# Editing a nanobody against a Propioniciclava MGMT family protein

The target is an MGMT family protein from Propioniciclava, possibly a single domain of it. The binder is a nanobody, numbered sequentially like the target, rather than by an antibody scheme.

Target sequence: MPPEHADAIARVLLAVSVIPAGRVATYGDIGRVAGVGPRQVGAVLRDHDEREQGASVPWWRVLSASGTSPVLDAARPFWDAEGITVDASGRGCRLRAYRADPHQLAADYAAALTAGAAGPDGRGVTLS

Starting nanobody: EVQLVESGGGLVQPGGSLRLSCAASGRTSSVSLMGWFRQAPGQEREFVALIFRRRGGTDYSDSAKGRFTISRDNAKNTVYLQMNSLKPEDTGVYFCAALTFTEDGQEYWGQGTQVTVSS

Predicted complex (target, then binder):
């Protein structure tokens, strides 16, 4: 596997992992943060959201551009625990109410990268 | 299209064990994970356990941790839920689910199998 492909997998998974509880992000939001297209985000989650590539990721927080979830019934228990309410359509949630702020998401992603690369003290280390 | 058929439910005493099975058929290659959810009458469906298709990572609800084990047999396209130390609170219909996470993804559900834990 080429190194840049492996890096894209790691970036997508990290971006999803920083979505706060009670918030959601679109495939496009994750793609913008991780530097890939939304279809590539979907492919990563389909094939690589397993524990051995890091901690399991909050898949129930990733939605379509319209705020819908194709797996809503499975997501509902996680949404209930986090206070995410299904909207009037019955197919998703109101993005205006629950979408993670894109600037804060990017900042949290960058902080998580730096913590992994530099450690808590800011010492330089090589990302692996 | 994915079809899911659960089996293995029944009546057991508190402290007993059951093993649920969920056989998947159809176009299973696109499935990202399979899992178990349960529902008592008049209650919302709740998460129990899941297993990811490719590498077999697992997650459990707090109520399942330490008592239930999800596993799978890829040759049979089947996932299992071994339930030990069963409690009356575990009573409900257990549904198998298969999920796909892309924007064009879908969720598929079985018809459920009844588990009753009662003395």
């Amino acid at each position: 596997m080429p190194p840049e492909h492996a890096d894209a997998i790691a970036r997508v998974l990290l971006a999803v992992s920083v979505i706060p509880a009670g918030r959601v992000a679109t495939y496009g939001d994750i793609g913008r943060v991780a530097g890939v297209g939304p279809r590539q985000v979907g492919a990563v989650l389909r094939d690589h959201d397993e524990r051995e590539q890091g901690a399991s990721v909050p898949w129930w927080r990733v939605l379509s551009a319209s705020g819908t979830s194709p797996v809503l019934d499975a997501a509902r228990p996680f949404w209930d625990a986090e206070g995410i309410t299904v909207d009037a359509s019955g197919r998703g949630c109101r993005l205006r109410a629950y979408r993670a702020d894109p600037h804060q998401l990017a900042a949290d992603y960058a902080a998580a990268l730096t913590a992994g690369a530099a450690g808590p003290d800011g010492r330089g280390v090589t990302l692996s | 299209e994915v079809q899911l058929v659960e089996s293995g439910g029944g009546l057991v005493q508190p402290g007993g064990s059951l093993r649920l099975s969920c056989a998947a058929s159809g176009r299973t290659s696109s499935v990202s994970l399979m899992g178990w959810f349960r529902q008592a009458p008049g209650q919302e469906r709740e998460f129990v356990a899941l297993i990811f298709r490719r590498r077999g990572g697992t997650d459990y609800s707090d109520s399942a941790k330490g008592r239930f084990t999800i596993s799978r047999d890829n040759a049979k396209n089947t996932v299992y839920l071994q339930m030990n130390s069963l409690k009356p609170e575990d009573t409900g219909v257990y549904f198998c689910a298969a999920l796909t996470f892309t924007e064009d993804g879908q969720e598929y559900w079985g018809q459920g199998t009844q588990v009753t834990v009662s003395s």

The target's site combines helices and loops. It offers nonpolar surface at Leu45, Trp59, Val71 and Ala74, a positive charge at Arg46, and acidic residues including Asp47, Asp49 and Glu50. The nanobody meets it with its three binding loops, CDR1 to CDR3, and part of its framework.

All structures and binding outcomes here are computed, and none is measured in a laboratory. Each round tests an edit against the best design so far, called the reference, beginning with the starting nanobody.

## Round 1: p.Thr100Gly

The binder's Thr100, in CDR3, only grazes target Val71. What happens without its side chain?

Result: The variant is much less likely to bind, by the model, and the edit is dropped. No reliable pose emerges. So light a contact hardly explains this, but glycine may make the loop too flexible.

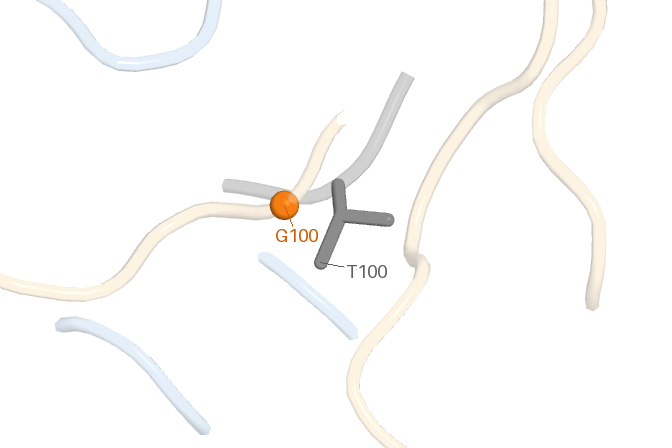
The p.Thr100Gly site, with no target residue near enough to draw; close-ups show old side chains in gray, new ones in orange and target residues in blue. Each close-up shows one of several predicted models, with close polar atoms joined by dashes; some don't hold up in repeat predictions, and the text doesn't count them.

## Round 2: p.Arg55Tyr

In CDR2, the binder's Arg55 rests against target Glu50. How does an aromatic ring compare?

Result: Predicted affinity is lower, so arginine stays. Tyrosine lies against target Asp49 instead. A neutral ring probably suits this acidic loop less well than a positive charge does.

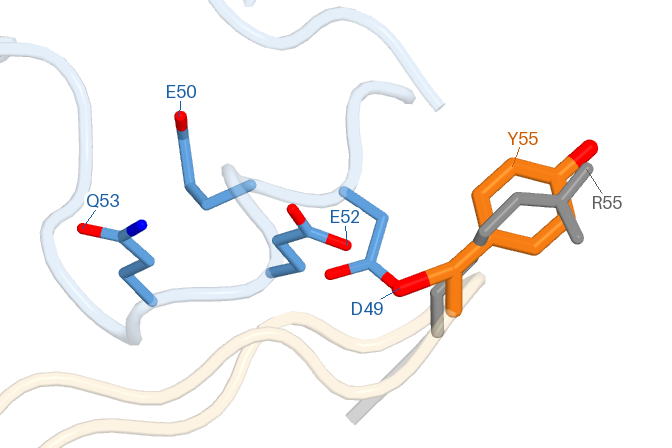
The p.Arg55Tyr edit beside target Asp49, Glu50, Glu52 and Gln53.

## Round 3: p.Ser32Val

The binder's Ser32, in CDR1, sits against target Arg46. What does a branched, nonpolar side chain do here?

Result: Predicted affinity is far lower, and serine is retained. The model cannot place this variant with confidence. Valine's extra bulk may crowd a close approach to the target's helix.

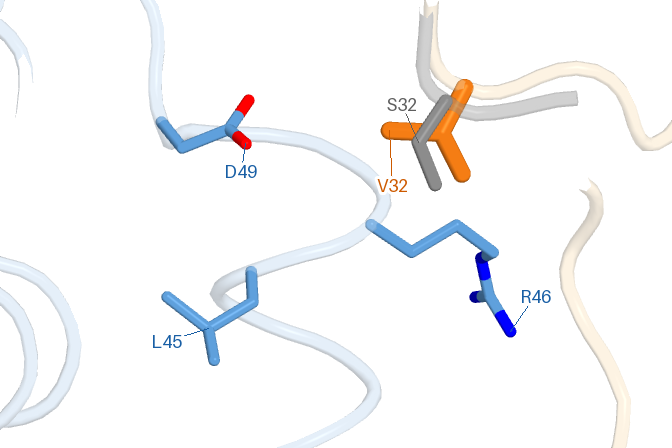
The p.Ser32Val variant laid onto the reference pose, near target Leu45, Arg46 and Asp49.

## Round 4: p.Thr100Asp

The binder's Thr100 still has just its faint contact with target Val71. How does a negative charge fare in its place?

Result: By the model, this design is more likely to bind, and it becomes the reference. Aspartate lightly touches target Arg46, Pro70 and Val71. Binder Arg55 gains contact with target Asp49, while binder Asp59 loses its hydrogen bond to target Ser56. Attraction to the target's Arg46 is a plausible reason for the gain, although no salt bridge appears.

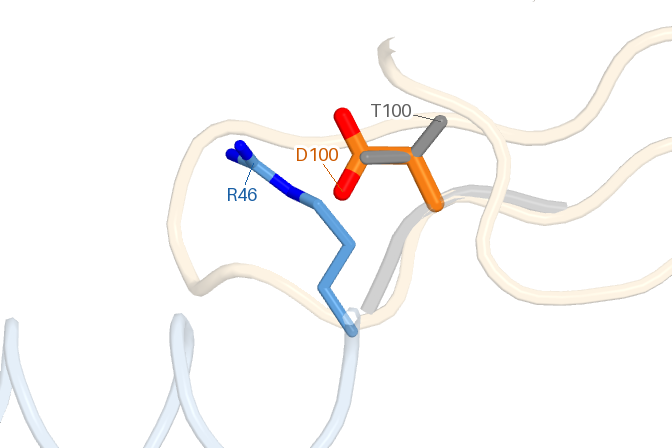
The p.Thr100Asp edit with target Arg46.

## Round 5: p.Asp59Glu

The binder's Asp59, in CDR2, now only brushes target Ser56. What follows from making it one carbon longer?

Result: Predicted affinity is essentially unchanged, and aspartate stays. Glutamate hydrogen-bonds to both the side chain and the backbone of target Ser56. The cost of holding a more flexible side chain still may cancel what those bonds offer.

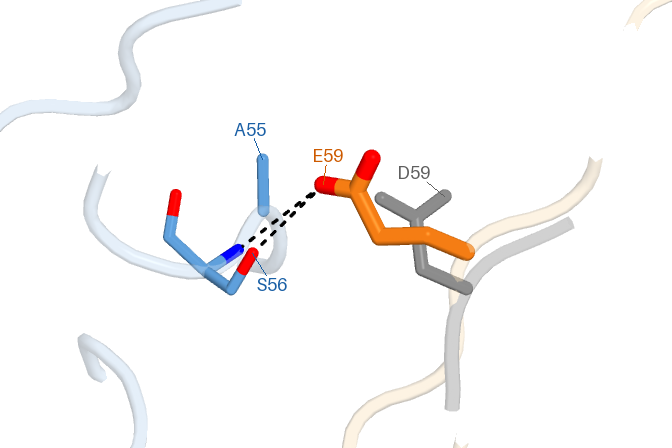
The p.Asp59Glu edit next to target Ala55 and Ser56.

## Round 6: p.Leu99Val

In CDR3, the binder's Leu99 nestles against target Trp59, Val71 and Ala74. How does a shorter hydrophobic residue compare?

Result: The model rates the variant far less likely to bind, so leucine remains. There is no dependable pose to inspect. Valine branches closer to the backbone and probably cannot fill the same nonpolar space.

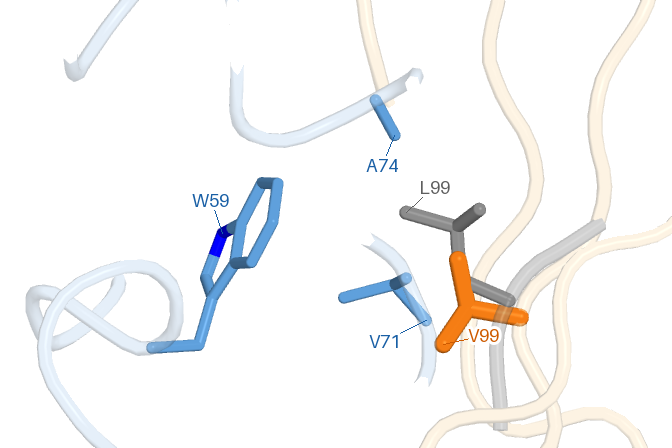
The p.Leu99Val variant superimposed on the reference pose, with target Trp59, Val71 and Ala74.

## Round 7: p.Ser32Gly

The binder's Ser32 leans on target Arg46. What if its side chain is removed?

Result: The design is about as likely to bind, by the model, and the reference stands. Glycine keeps only a glancing contact with target Arg46. Meanwhile, binder Leu50 meets target Trp59, and binder Asp59 regains its hydrogen bond to target Ser56. Taken with valine, this suggests that smallness matters more here than serine's hydroxyl.

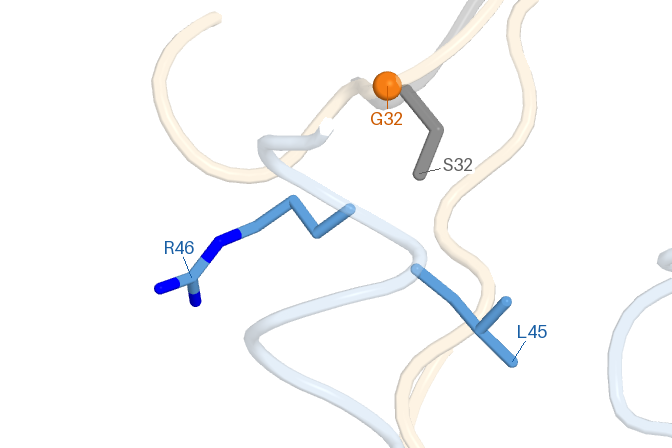
The p.Ser32Gly edit alongside target Leu45 and Arg46.

## Round 8: p.Gln106Tyr

The binder's Gln106, in CDR3, skims target Pro70 and Val71. What does tyrosine make of these nonpolar neighbors?

Result: The edit leaves predicted affinity lower and is discarded. The ring touches the same residues just as lightly, and binder Glu107 loses its backbone-to-backbone hydrogen bond with target Pro70. Tyrosine seems to disturb the adjacent backbone without adding useful packing.

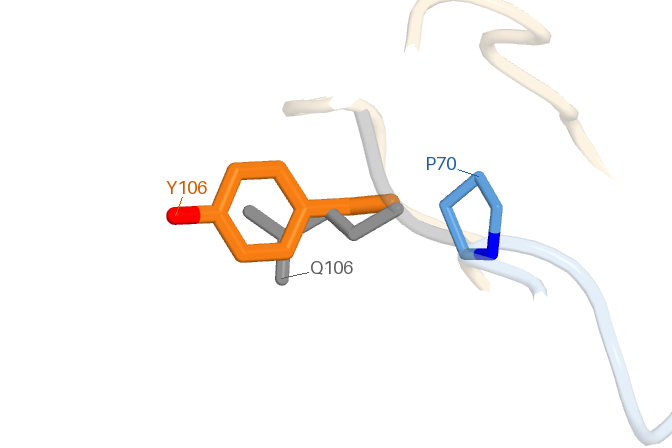
The p.Gln106Tyr edit near target Pro70.

## Round 9: p.Asp100Tyr

The binder's Asp100 lies at the fringe of target Arg46, Pro70 and Val71. How does a large aromatic residue do here?

Result: Binding is much less likely, by the model, and aspartate is kept. No trustworthy pose is found. Tyrosine removes the negative charge and may also be too bulky for the space.

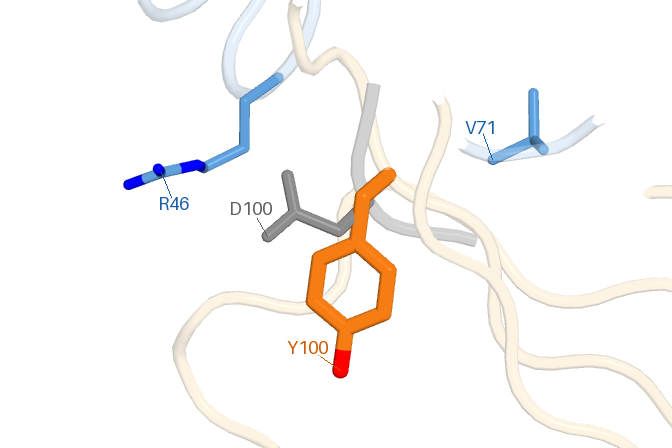
The p.Asp100Tyr variant placed on the reference pose, with target Arg46 and Val71.

## Round 10: p.Arg53Gly

In CDR2, the binder's Arg53 forms a salt bridge with target Asp47. What does glycine do to the prediction?

Result: Predicted affinity holds about level, and the edit is not adopted. The bridge disappears, and glycine only grazes target Asp49. Binder Leu50 and Phe52 both gain contact with target Trp59, and binder Asp59 hydrogen-bonds to target Ser56. These may compensate, or the bridge may contribute little.

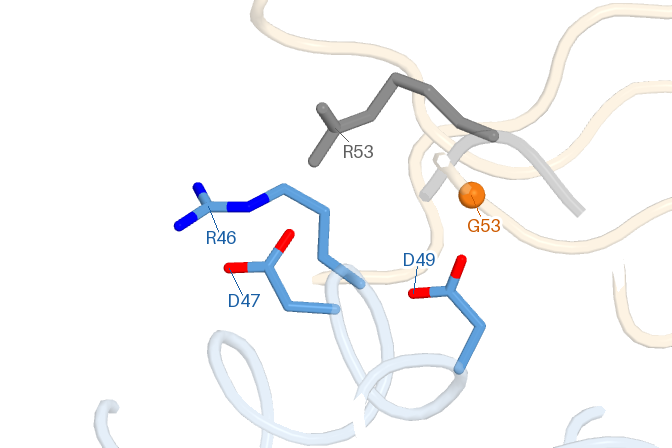
The p.Arg53Gly edit with target Arg46, Asp47 and Asp49.

## Round 11: p.Asp59Tyr

The binder's Asp59 makes only slight contact with target Ser56. What happens when a ring replaces the acid?

Result: Predicted affinity ends up far lower, so the reference is unchanged. The variant has no convincing pose. Since aspartate and glutamate perform alike, the problem could be tyrosine's bulk, the missing charge, or both.

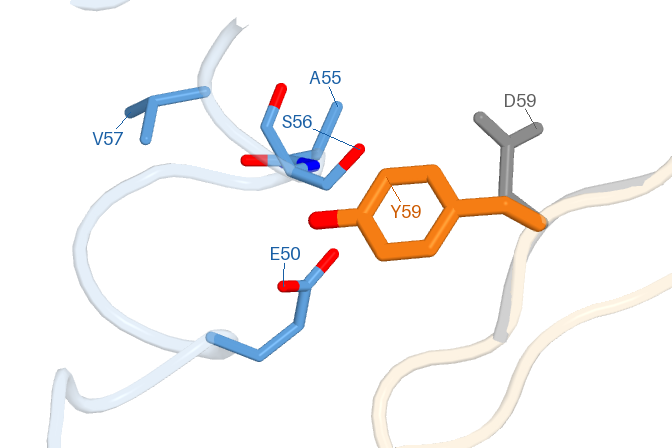
The p.Asp59Tyr variant overlaid on the reference pose, near target Glu50, Ala55, Ser56 and Val57.

## Round 12: p.Asp100Ser

The binder's Asp100 lightly touches target Arg46, Pro70 and Val71. How does a small, neutral, polar residue compare?

Result: With serine, the nanobody is less likely to bind, by the model, and aspartate stays. The faint contacts with target Pro70 and Val71 persist, but the one with Arg46 goes. Aspartate outperforms threonine, glycine, tyrosine and serine, which supports a role for its charge.

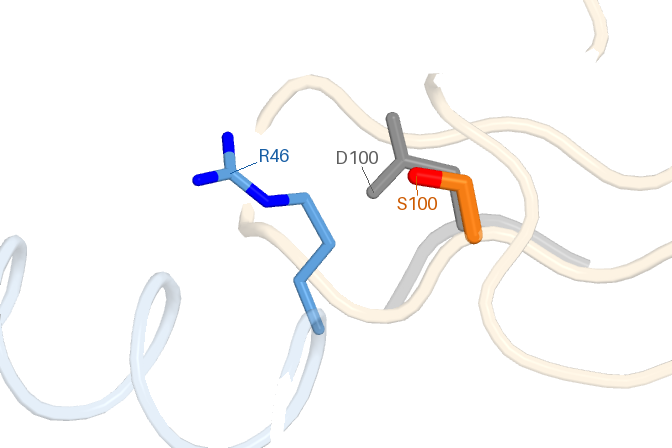
The p.Asp100Ser edit with target Arg46.

## Round 13: p.Glu107Pro

The binder's Glu107, in CDR3, pairs backbone to backbone with target Pro70 and hydrogen-bonds to the backbone of target Leu72, Asp73 and Ala74. It also presses against target Val71 and the similarly charged Asp73. What does neutral, rigid proline do here?

Result: Predicted affinity is much lower, and glutamate is retained. The model settles on no reliable pose. Proline lacks both a backbone NH and a carboxylate, so it probably dismantles the hydrogen-bond network, outweighing any relief from charge repulsion.

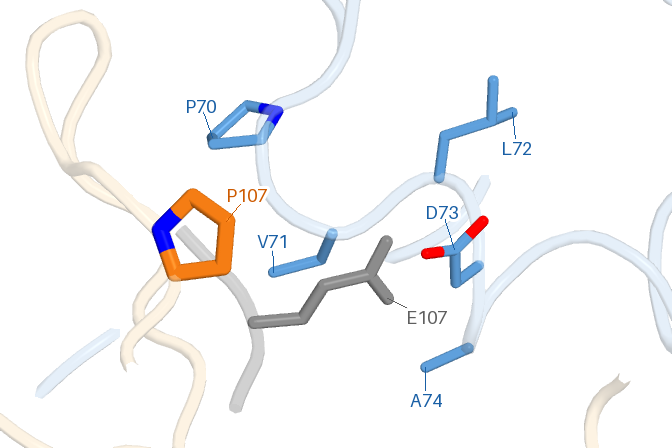
The p.Glu107Pro edit with target Pro70, Val71, Leu72, Asp73 and Ala74.

## Round 14: p.Leu99Ile

The binder's Leu99 fits against target Trp59, Val71 and Ala74. What changes with the same atoms branched differently?

Result: The model finds isoleucine less likely to bind, and leucine stays. The new residue keeps target Val71 and Ala74 but loses Trp59. Binder Thr102 and Glu103 gain backbone hydrogen bonds to target Tyr27. However, binder Phe52 loses target His48, binder Phe101 loses target Val71, and binder Glu107 loses its backbone pairing with target Pro70. Isoleucine branches early, like valine, suggesting that this spot needs leucine's shape.

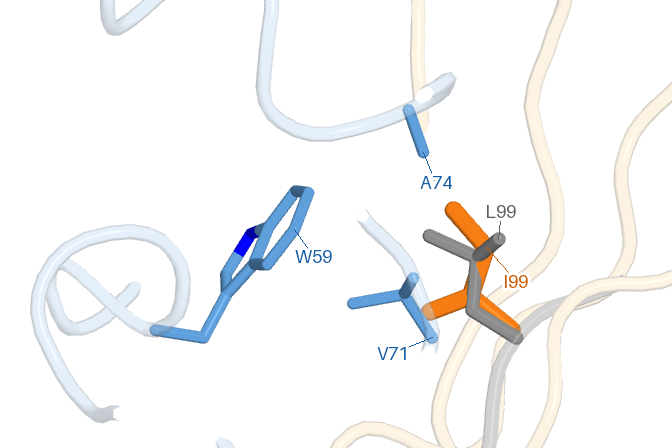
The p.Leu99Ile edit against target Trp59, Val71 and Ala74.

## Round 15: p.Phe52Tyr

In CDR2, the binder's Phe52 lies against target His48 and Ser56. What difference does a hydroxyl on the ring make?

Result: Predicted affinity is higher, and this design becomes the reference, carrying Asp100 with it. Tyrosine contacts target His48, Asp49 and Glu50. Its polar tip may suit this charged loop better, though no new hydrogen bond is seen.

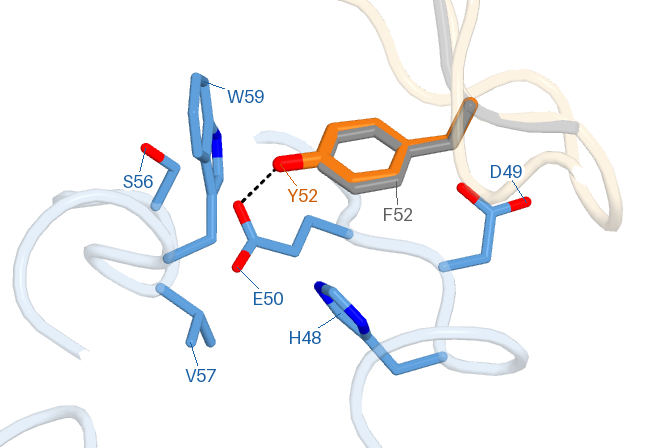
The p.Phe52Tyr edit among target His48, Asp49, Glu50, Ser56, Val57 and Trp59.

## Round 16: p.Gly105Ile

The binder's Gly105, in CDR3, just brushes target Pro70. How does a hydrophobic side chain fare beside that ring?

Result: This variant is far less likely to bind, by the model, and is set aside. Isoleucine makes no lasting target contact. Binder Phe101 loses its backbone hydrogen bond to target Tyr27, and binder Glu103 loses contact with target Tyr27 and Ser64. Binder Arg55 and Phe101 pick up target Glu50 and Arg46, respectively. Glycine may permit a loop shape that isoleucine resists.

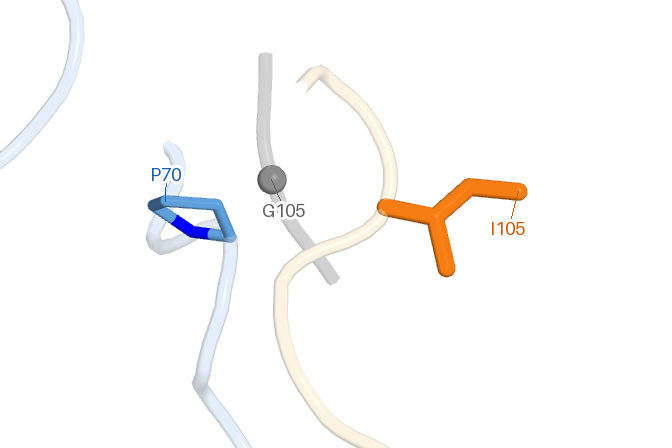
The p.Gly105Ile edit near target Pro70.

## Round 17: p.Phe101Leu

The binder's Phe101, in CDR3, packs against target Leu45, His48, Trp59 and Val71, and its backbone hydrogen-bonds to target Tyr27. How does a smaller, nonaromatic side chain compare?

Result: Leucine gives higher predicted affinity and joins the reference. It gives up target His48 but preserves the other contacts, including the hydrogen bond. Binder Leu50 gains contact with target Trp59, while binder Arg54 loses a hydrogen bond to the backbone of target Asp47. Leucine may fit the hydrophobic patch more comfortably, letting its neighbors settle.

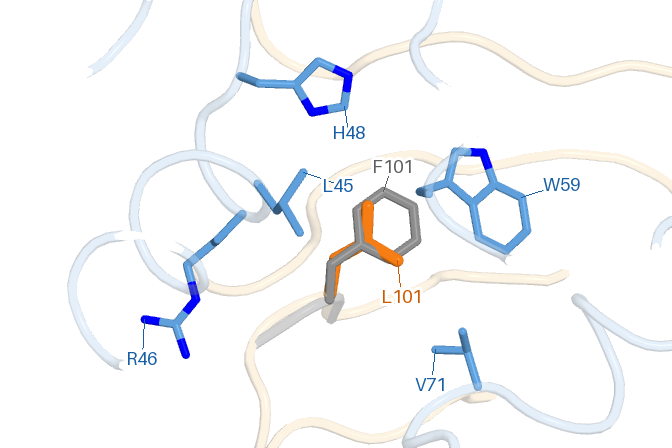
The p.Phe101Leu edit with target Leu45, Arg46, His48, Trp59 and Val71.

## The final design

The best design overall combines p.Thr100Asp, p.Phe52Tyr and p.Phe101Leu. It is far more likely to bind than the starting nanobody, by the model, and its interface is predicted with confidence.

Final nanobody: EVQLVESGGGLVQPGGSLRLSCAASGRTSSVSLMGWFRQAPGQEREFVALIYRRRGGTDYSDSAKGRFTISRDNAKNTVYLQMNSLKPEDTGVYFCAALDLTEDGQEYWGQGTQVTVSS

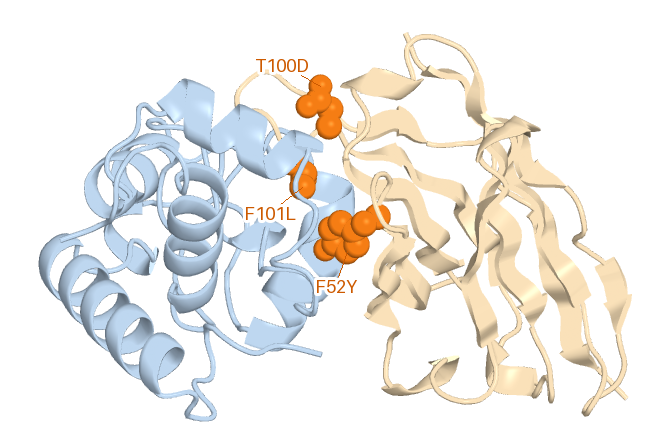
The final complex, with the target pale blue, the binder pale orange and side chains that differ from the start as orange spheres.

## What this target wants from a binder

The predictions favor well-fitted hydrophobic side chains against the target's Leu45, Trp59, Val71 and Ala74. Leucine does best among the residues tried at binder positions 99 and 101. Binder Leu33 and Leu50 also cover target Trp59, while framework Phe37, Phe47 and Trp109 meet the target helix spanning Asp73 to Phe78, though these five positions are untested.

Around that core, the model prefers aspartate at binder position 100 near target Arg46, and binder Tyr52 and Arg55 along the acidic loop. It favors keeping binder Glu107 with its hydrogen bonds, and Gly105 and Gln106 just before it. There is some freedom in the binder too: position 32 accepts serine or glycine, 59 takes either acid, and 53 can give up its salt bridge.

In the binder, the predictions argue against early-branching side chains at 32, 99 and 105, tyrosine at 55, 59, 100 and 106, glycine or serine at 100, and proline at 107. Even a residue that hardly touches the target can strongly sway predicted binding, so light contact is no guarantee that a position is free to change.